Reading a nanobody interface on the thioesterase THEM4, one variant at a time

The target is acyl-coenzyme A thioesterase THEM4, here a bacterial sequence that may be a single domain of the protein. Enzymes of this family split acyl-coenzyme A into a fatty acid and free coenzyme A. The binder is a nanobody, a single antibody domain that reaches its target mostly through three loops, CDR1, CDR2 and CDR3.

Target sequence: MEREVVRYRGCFVCGQDNVIGLNLDFHSDGEVARAKWLPDRRHEGYKGIVHGGLLAAVLDEVMIKAALAKDIRCVTASMEVKYKAPAEVGDELLFEGRMTEQKGRIILTVGSARNSKGVVVAQATGKYMTVPEDLDKRLAASLE
Starting nanobody sequence: EVQLVESGGGLVQAGGSLRLSCVASGITSGLYFMAWYRQPPGNERDWVATITLSWTNYADSVKGRFTVSRDNAKNTLYLQMNSLEPEDTATYYCWDEFNDIWGQGTLVTVSS

Predicted starting complex, target first:
């Protein structure tokens, strides 16, 4: 059963209050987080092609949402993105993320993006760090 | 550096079973973007099975007979092959799609 993962109000990717953001919904079954995104002309890099940096932003989000779905708040330390095929503006993309391991404060993740034909357009690995209790409370303010 | 080493191939009679292993080293993506391919003698490589972070899929010719799995604690990808047929004779390769790295292959021969 998939459940909606909480949004951060002003987030560029998931925030409902970000007027220039993507406003994407994220869901999780407890193991895999998912989001769909239909890019438009505002999201292109080369004509008709989705900007690679925006693909990375959504991959970052879906991977951290996989941790957040397990009630783990963390921040991005690093990520590696491999671009496998062009992502077309106007073609719906499916993003998936999974937490693969926790080593103390280190959270390891993987993510992928596929187009409507099931073709993988990008894949990522991510390393995230859990935060100290006082910073965790500050980050929780982003829910509002 | 990523390195993939397949093992477990050999000669087996039709109807038999084999379990192939692919041991990975240096892999940063875990075993979450992996596939098995096979190359029959004198032919091109054919896709066999894929295992990703969320799903598995199989070529029609092996569905119900082959199972792909991973053991992340051992950094090992497996291909369980049951009800083997002579047409399954091939060199089997594992592939790390994230890094675009292939193993050296392991030969499976299925005799009548």
């Amino acid at each position: 059963m998939e459940r909606e993962v909480v949004r951060y109000r002003g987030c560029f990717v998931c925030g409902q209050d970000n007027v220039i953001g993507l406003n994407l919904d994220f869901h999780s079954d407890g193991e895999v987080a998912r989001a769909k995104w239909l890019p438009d002309r505002r999201h292109e890099g080369y004509k008709g092609i989705v900007h690679g940096g925006l693909l990375a932003a959504v991959l970052d989000e879906v991977m951290i949402k996989a941790a957040l779905a397990k009630d783990i708040r963390c921040v991005t330390a690093s990520m590696e993105v491999k671009y496998k095929a062009p992502a077309e503006v106007g073609d719906e993309l499916l993003f998936e993320g999974r937490m693969t391991e926790q080593k103390g404060r280190i959270i390891l993740t993987v993510g992928s993006a596929r187009n409507s034909k099931g073709v993988v357009v990008a894949q990522a690995t991510g390393k995230y760090m859990t935060v100290p209790e006082d910073l965790d409370k500050r980050l929780a303010a982003s829910l509002e | 550096e990523v390195q993939l080493v397949e093992s477990g191939g050999g000669l087996v009679q039709a109807g038999g079973s084999l379990r192939l292993s692919c041991v990975a080293s240096g892999i940063t993506s875990g075993l979450y973007f992996m596939a098995w391919y096979r190359q029959p003698p004198g032919n091109e490589r054919d896709w066999v099975a894929t295992i990703t972070l969320s799903w598995t899929n199989y070529a029609d010719s092996v569905k119900g007979r082959f199972t792909v799995s991973r053991d992340n604690a051992k950094n090992t990808l497996y291909l369980q092959m049951n009800s083997l047929e002579p047409e399954d004779t091939a060199t089997y390769y594992c592939w790390d799609e994230f890094n675009d790295i292939w193993g050296q292959g392991t030969l499976v021969t299925v005799s009548s």

Both chains are numbered sequentially from the first residue shown, so the nanobody numbers do not follow an antibody scheme. The structures and the outcomes below are all computed from models and their interfaces; none was measured at the bench.

What does the site look like? It is mostly strand surface on the target, with a greasy patch around V110, positive charge from R98, R114, K82 and K84, and negative charge from E80 and E96. In the starting model, the binder's CDR1 places Y32 and F33 over the middle, near V110. CDR2 brings L53, S54 and W55 to the side with V32, E96 and R114. CDR3 lays E97 and F98 along the edge formed by E80, K82, K84 and Q123 to T125. The binder's framework residue R70 also sits near the target's R98, a pairing of like charges. In what follows, the template is the best design so far, and each variant is compared with it.

1. What if CDR1 and CDR2 change together, through mutations S29A, L53N and S54R? In the template, S29 only grazes the target's V110 and T125. L53 is buried against V32, E96, R98, V110 and G111, and its backbone hydrogen-bonds to R98. S54 sits against V32 and hydrogen-bonds to E96. Result: the variant is predicted to destabilize the complex strongly, and the template stays as it was. The model no longer places the binder reliably, so no new contacts can be read. One likely factor is that N53 offers a polar group where leucine offered a greasy one, but three mutations came together and none can be blamed alone.

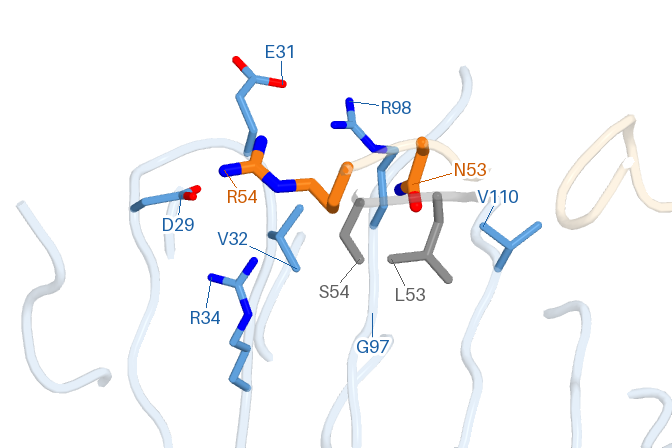
Close-up of L53N and S54R laid onto the earlier design's pose, with the old side chains in gray, the new ones in orange and target residues including V32, R34, R98 and V110 in blue. The close-ups each come from a single predicted structure, whose polar contacts are dashed; the text goes by what most predictions agree on, which may be fewer bonds.

2. Can S54 in CDR2 take one more methyl group, as S54T? The serine touches the target's V32 and hydrogen-bonds to E96, and threonine keeps the hydroxyl. Result: the variant is a poorer predicted binder, and S54 stays. T54 itself does well on paper, keeping V32 and the hydrogen bond while adding packing on E96. The losses are next door: L53 leaves V32, E97 no longer packs on Q123, and the backbone of F98 gives up its hydrogen bond to K84. The added bulk probably unsettles the neighboring contacts.

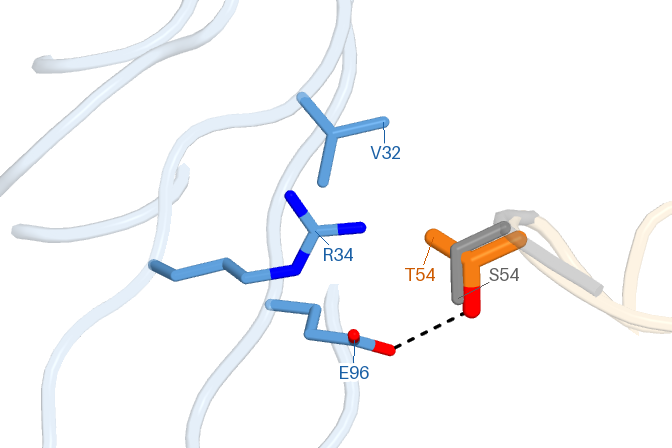
Close-up of S54T with the target residues V32, R34 and E96.

3. Does F98 in CDR3 need its ring, or will another greasy side chain do, as in F98L? This phenylalanine lies against the target's E80, K82, Q123, A124 and T125, while its backbone hydrogen-bonds to K84. Result: the variant comes out far behind in the prediction, and F98 is kept. No dependable arrangement of the complex emerges, so the contacts of L98 are unknown. As a single mutation it does isolate the position, and the likely reason is that leucine lacks the broad, flat aromatic face.

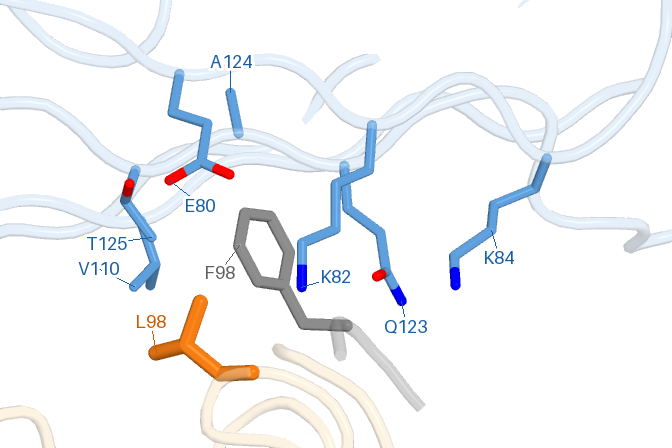
Close-up of F98L with target residues including E80, K82, K84, Q123 and T125.

4. How does the binder respond to L53Y, S54N and N99S together? L53 covers V32, E96, R98, V110 and G111 and makes its backbone hydrogen bond to R98; S54 touches V32 and hydrogen-bonds to E96; N99, in CDR3, only brushes K82. Result: this is a much poorer predicted binder, and the template does not change. The modelled complex is too uncertain to show what replaces the old contacts. Tyrosine is larger than leucine and may not fit the same space, though the two companion mutations leave that open.

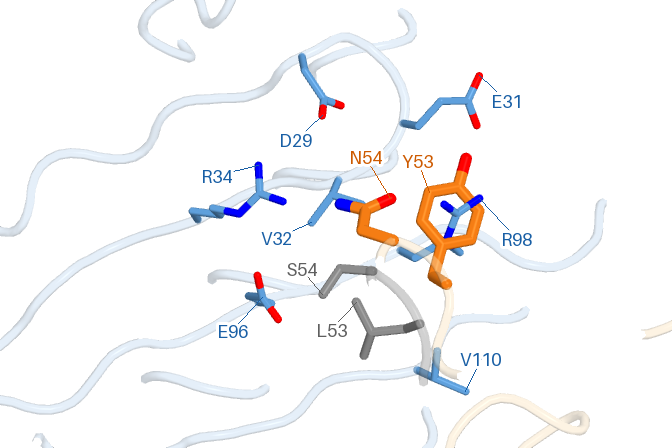
Close-up of L53Y and S54N laid onto the earlier design's pose, with target residues including V32, E96, R98 and V110.

5. What does W55 contribute at the end of CDR2, if W55H replaces it? The tryptophan packs on the target's R114, its one listed contact. Result: the variant is predicted to stabilize the complex, so H55 is carried forward into the template. Yet H55 holds no lasting contact with the target. The contacts therefore do not explain the gain; they show only that the tryptophan's packing on R114 can be given up.

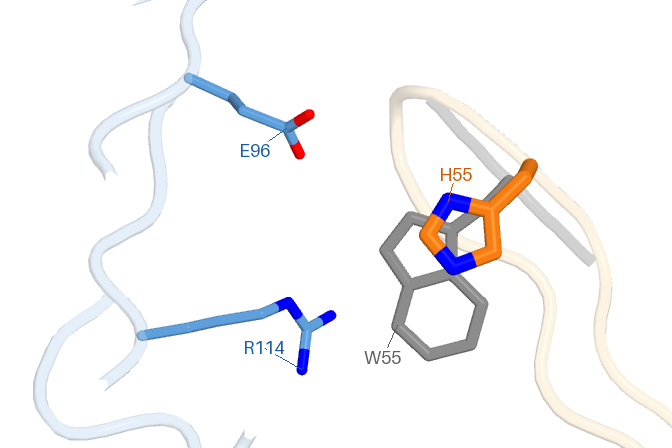
Close-up of W55H with the target residues E96 and R114.

6. With H55 in place, can position 98 be polar, as in F98Q? F98 still packs on E80, K82, Q123, A124 and T125, with its backbone bonded to K84. Result: the variant is predicted to be far less stable as a complex, and F98 remains. The model finds no trustworthy placement for the binder. Glutamine has hydrogen-bonding groups but no aromatic ring, and the missing ring is the likely problem, as it may be for leucine here.

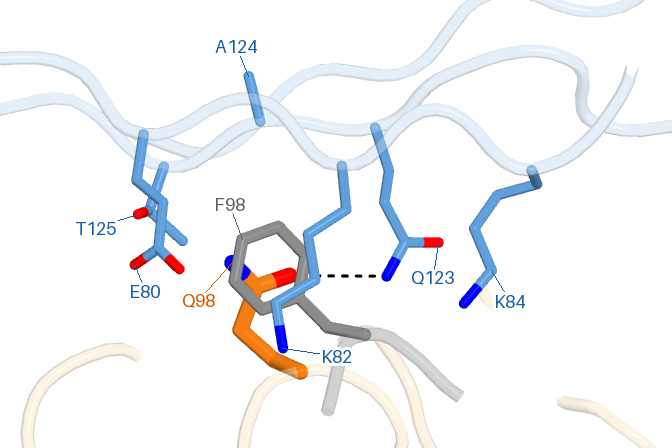
Close-up of F98Q with target residues including E80, K82, K84, Q123 and T125.

7. Does F98Q fare differently in the company of T28P and T52G? T28, in CDR1, barely meets T125, and T52, in CDR2, barely meets R114; F98 has the broad contact already described. Result: the variant comes out far behind in the prediction, and none of its mutations is kept. This time the contacts can be read. Q98 packs on K82 and T125, hydrogen-bonds to Q123, and has a backbone hydrogen bond to K82 in place of K84. P28 grazes E101 and L108, while G52 holds nothing steadily. Elsewhere, E97 gains a salt bridge with K84, H55 packs on R114 and L53 reaches G97, but L53 loses V32 and every contact with R98. Q98 covers less of the target than F98 did, which fits the poor result, although the other two mutations may share in it.

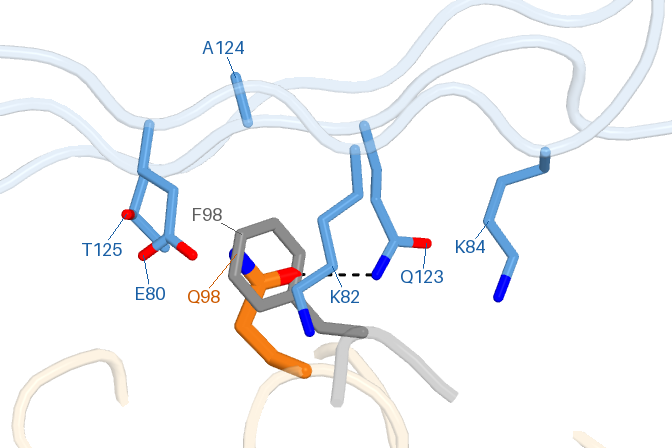
Close-up of F98Q in the variant that also carries T28P and T52G, with target residues including E80, K82, K84, Q123 and T125.

8. Will a larger aromatic side chain serve at position 32 of CDR1, as Y32W? The tyrosine packs on the target's R98, T100 and V110. Result: the variant comes out level with the template, and Y32 stays. W32 packs on the same three residues, and the only shift nearby is that L53 trades V32 for G97. Both side chains are aromatic, which probably explains the close match; in this template, Y32 has no hydrogen bond to lose.

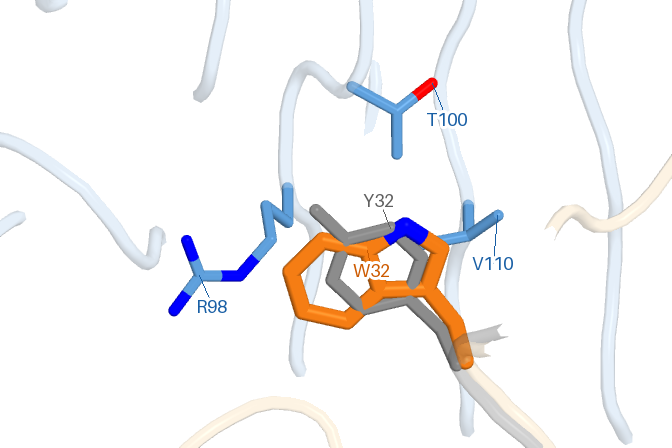
Close-up of Y32W with the target residues R98, T100 and V110.

9. What follows from T52Y, L53S and N99W in one variant? T52 scarcely touches R114, and N99 scarcely touches K82. L53 is the well-buried one, against V32, E96, R98, V110 and G111, with its backbone bonded to R98. Result: the variant is a far poorer predicted binder, and the template stands. The pose is too doubtful to give new contacts. Serine is small and polar, so it would fill little of leucine's greasy space, but the two bulky aromatic mutations could matter just as much.

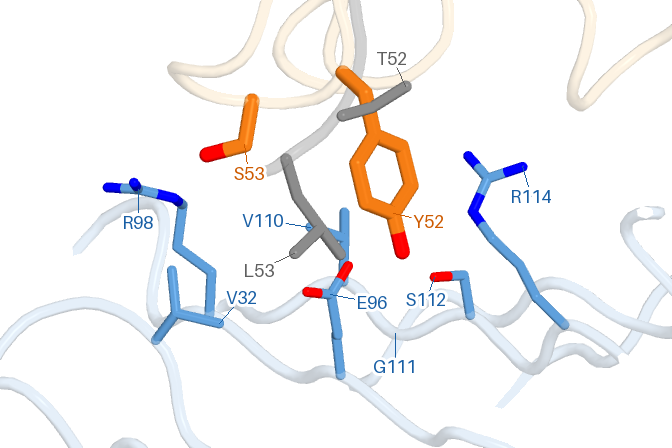
Close-up of T52Y and L53S laid onto the earlier design's pose, with target residues including V32, E96, R98, V110 and R114.

10. Suppose L53E, S54I and E97M exchange greasy and polar groups across two loops. L53 has its usual buried position; S54 hydrogen-bonds to E96; E97, in CDR3, hydrogen-bonds to Q123, packs on it, and makes a backbone hydrogen bond to K84. Result: the complex is predicted to be strongly destabilized, and all three old residues return. No contact can be assigned with confidence. I54 has no polar group in its side chain to keep the bond to E96, which is one plausible loss among three that cannot be separated.

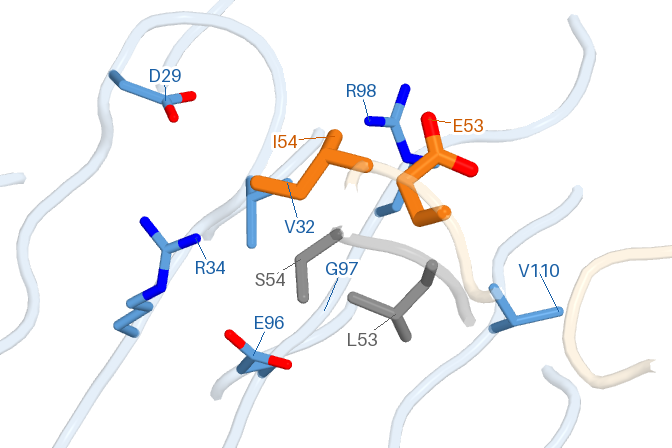
Close-up of L53E and S54I laid onto the earlier design's pose, with target residues including V32, R34, E96, R98 and V110.

11. How about F33Y, T52Y and L53P? F33, in CDR1, packs on the target's V110 and Q123; T52 lightly meets R114; L53 packs broadly and uses its backbone to bond with R98. Result: the variant falls far behind in the prediction, and the template is unchanged. Again the model cannot settle on an arrangement. Proline stiffens the chain, which may not suit a position whose backbone takes part in binding, but the variant does not test that separately.

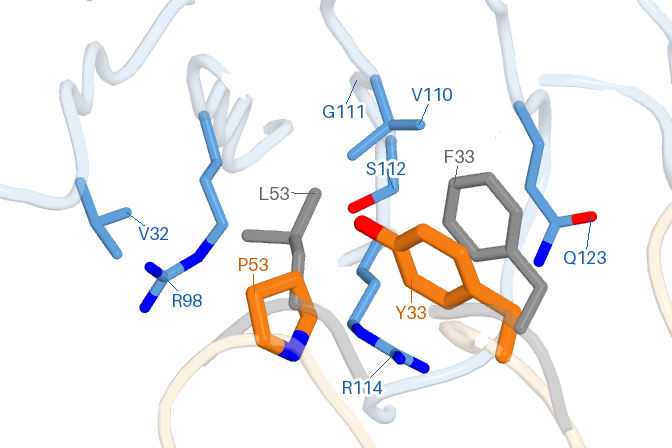
Close-up of F33Y and L53P laid onto the earlier design's pose, with target residues including V32, R98, V110, R114 and Q123.

12. T52 barely touches R114, so is there room for something greasier, as T52L? Result: the variant is predicted to destabilize the complex by a large margin, and T52 stays. The binding pose is lost from view, so the contacts of L52 are unknown. Because this mutation stands alone, it shows that a residue with few contacts can still matter in the prediction. Leucine is bulkier than threonine and lacks its hydroxyl, and either difference may be to blame.

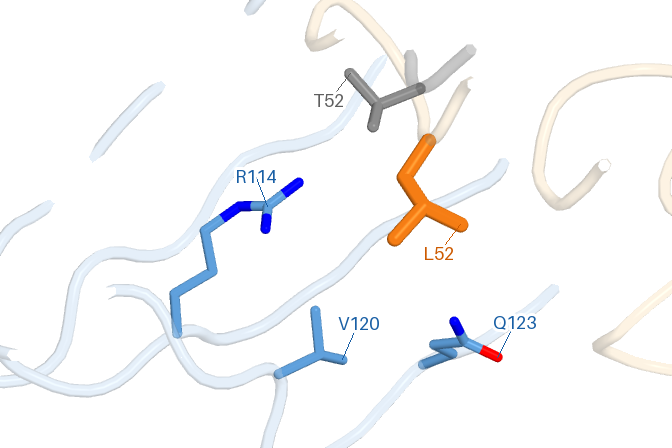
Close-up of T52L with the target residues R114, V120 and Q123.

13. What if one mutation falls in each loop: F33Y, L53N and F98L? F33 meets V110 and Q123, L53 lies against the V32 to G111 side, and F98 covers E80, K82, Q123, A124 and T125. Result: this is a much poorer predicted binder, and nothing is carried forward. The model offers no firm contacts to inspect. F98L alone already did badly in the earlier template with W55, so the lost ring may be enough here too, but F33Y and L53N could add to the damage.

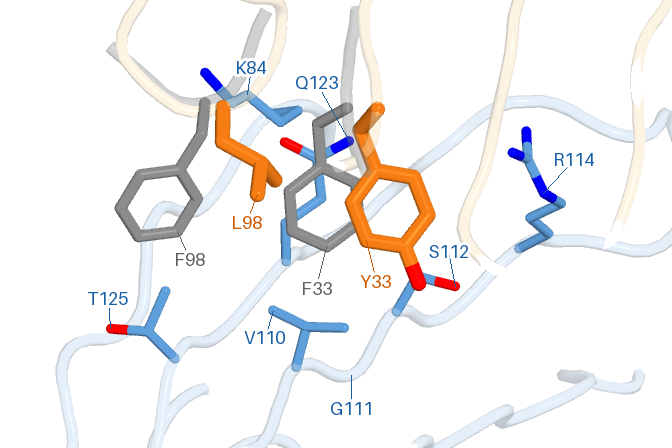
Close-up of F33Y and F98L laid onto the earlier design's pose, with target residues including K84, V110, R114, Q123 and T125.

14. Can smaller polar side chains replace two phenylalanines, with F33S and F98T, while N99W adds a large ring beside them? F33 packs on V110 and Q123, F98 on the edge from E80 to T125, and N99 only skims K82. Result: the variant lands far behind in the prediction, and the template is kept. Where the binder would sit is unclear. Serine and threonine give up much of the greasy surface of phenylalanine, a likely cost, though the share of each mutation is unknown.

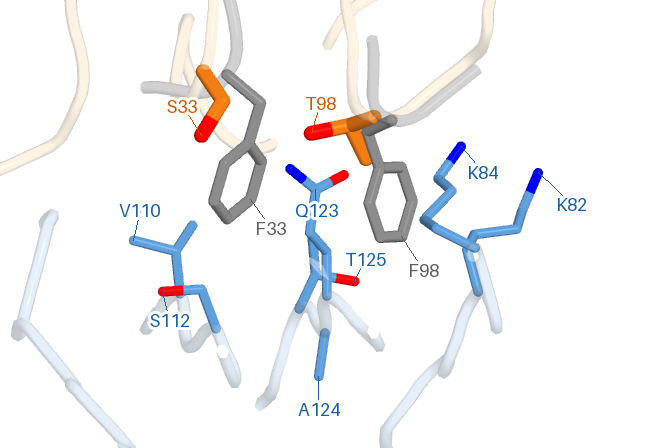
Close-up of F33S and F98T laid onto the earlier design's pose, with target residues including K82, K84, V110, Q123 and T125.

15. What do S29T, F33L and F98Y do together? S29 barely meets V110 and T125, F33 packs on V110 and Q123, and F98 has its broad contact plus the backbone bond to K84. Result: the variant comes out ahead in the prediction, and all three mutations join the template. T29 now packs on V110, and L33 keeps both contacts of F33. Y98 keeps everything F98 had, and its side chain adds hydrogen bonds to E80, to the backbone of E80, and to T125. Elsewhere, Y32 gains a hydrogen bond to R98 and N99 one to K82, while L53 packs on G97 and no longer on V32 or R98. The hydroxyl that tyrosine adds to the ring is a likely contributor, but the three mutations are not separated.

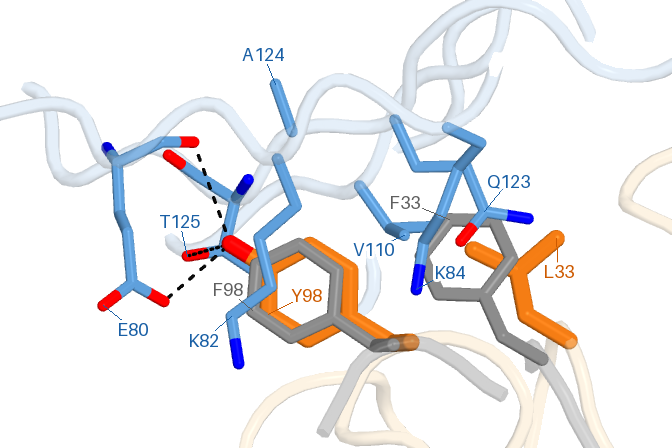
Close-up of F33L and F98Y with target residues including E80, K82, V110, Q123 and T125.

16. Starting from this new template, how do L33H, L53Y and E97H behave? L33 packs on V110 and Q123; L53 packs on E96, G97, V110 and G111, with its backbone bonded to R98; E97 bonds to Q123 and, through its backbone, to K84. Result: the variant is predicted to be a far weaker binder, and the template holds. No pose is clear enough to interpret. Histidine is more polar than leucine and probably suits V110 less well, but the other two mutations also alter residues in contact.

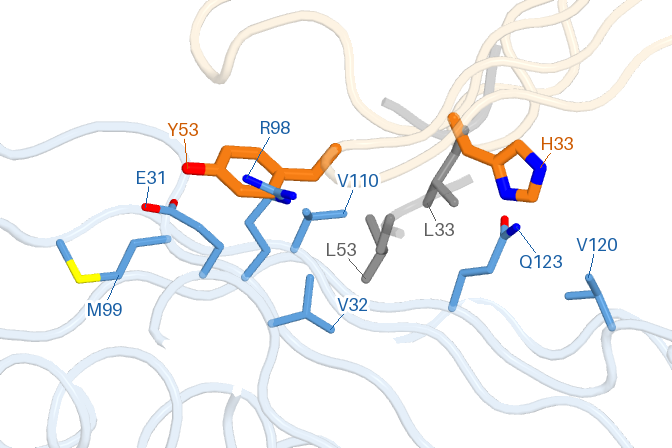
Close-up of L33H and L53Y laid onto the earlier design's pose, with target residues including V32, R98, V110, V120 and Q123.

17. How much rests on the hydroxyl of Y32, which Y32F removes while leaving the ring? In this template Y32 packs on R98, T100 and V110 and also hydrogen-bonds to R98. Result: the variant is predicted to destabilize the complex strongly, so Y32 stays. The model gives no reliable view of F32. Phenylalanine cannot make the hydrogen bond to R98, which is the natural suspect, although so large a drop is more than one lost bond would readily explain.

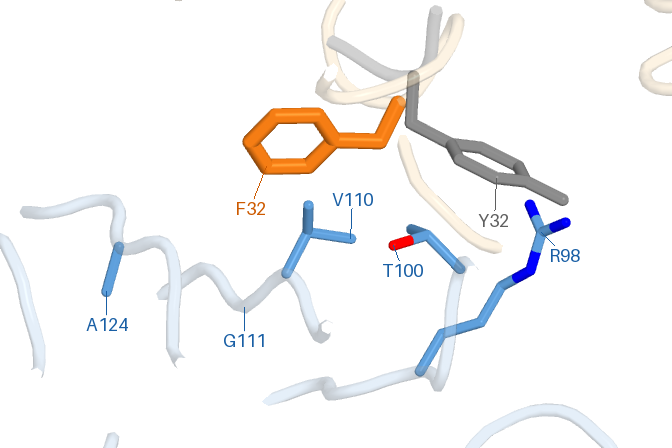
Close-up of Y32F with target residues including R98, T100, V110 and G111.

18. Could a long, charged side chain work at position 98, as Y98R? Y98 packs on E80, K82, Q123, A124 and T125, and it hydrogen-bonds to E80 and T125 through its side chain and to K84 through its backbone. Result: the variant is a much poorer predicted binder, and Y98 is retained. The new contacts cannot be determined. Arginine could in principle pair with E80, but it has no aromatic ring, the feature also missing from leucine and glutamine when each was tried alone here.

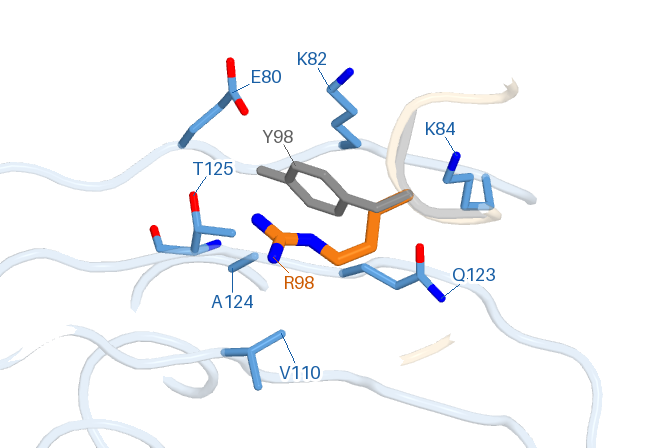
Close-up of Y98R laid onto the earlier design's pose, with target residues including E80, K82, K84, Q123 and T125.

The best design overall is therefore the starting nanobody with S29T, F33L, W55H and F98Y. It is a better predicted binder than the start, and its modelled interface carries moderate confidence.

Final nanobody sequence: EVQLVESGGGLVQAGGSLRLSCVASGITTGLYLMAWYRQPPGNERDWVATITLSHTNYADSVKGRFTVSRDNAKNTLYLQMNSLEPEDTATYYCWDEYNDIWGQGTLVTVSS

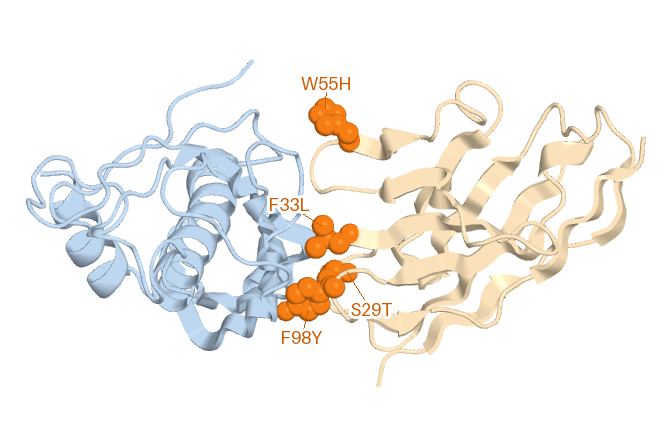
The whole final complex, with the target in pale blue, the binder in pale orange and the side chains that differ from the start as orange spheres.

What, then, does this target want from a binder? The predictions favor an aromatic residue at position 98, against the edge formed by E80, K82 and Q123 to T125. Phenylalanine serves, and tyrosine appears in the best design with added hydrogen bonds; leucine, glutamine and arginine each fail alone. Position 32 also favors an aromatic side chain over R98, T100 and V110. Tryptophan matched tyrosine in an earlier template, but once tyrosine bonds to R98, phenylalanine is no substitute.

Position 33 favors a greasy side chain against V110 and Q123, either phenylalanine or leucine, though it was never changed alone. At position 53, leucine is the safe choice: every variant that replaced it did far worse, but always with other mutations alongside. Position 54 favors a small side chain that can hydrogen-bond to E96, and even threonine costs something. Position 52 favors threonine over the bulkier leucine. E97 is best left in place for its bonds to Q123 and K84, with the caution that its replacements were tested only in groups. Position 55 does not need tryptophan, for reasons the contacts leave open. What the predictions advise against, then, is losing the ring at 98, adding bulk at 52 or 54, and giving up the hydroxyl of Y32 once it is bonded to R98.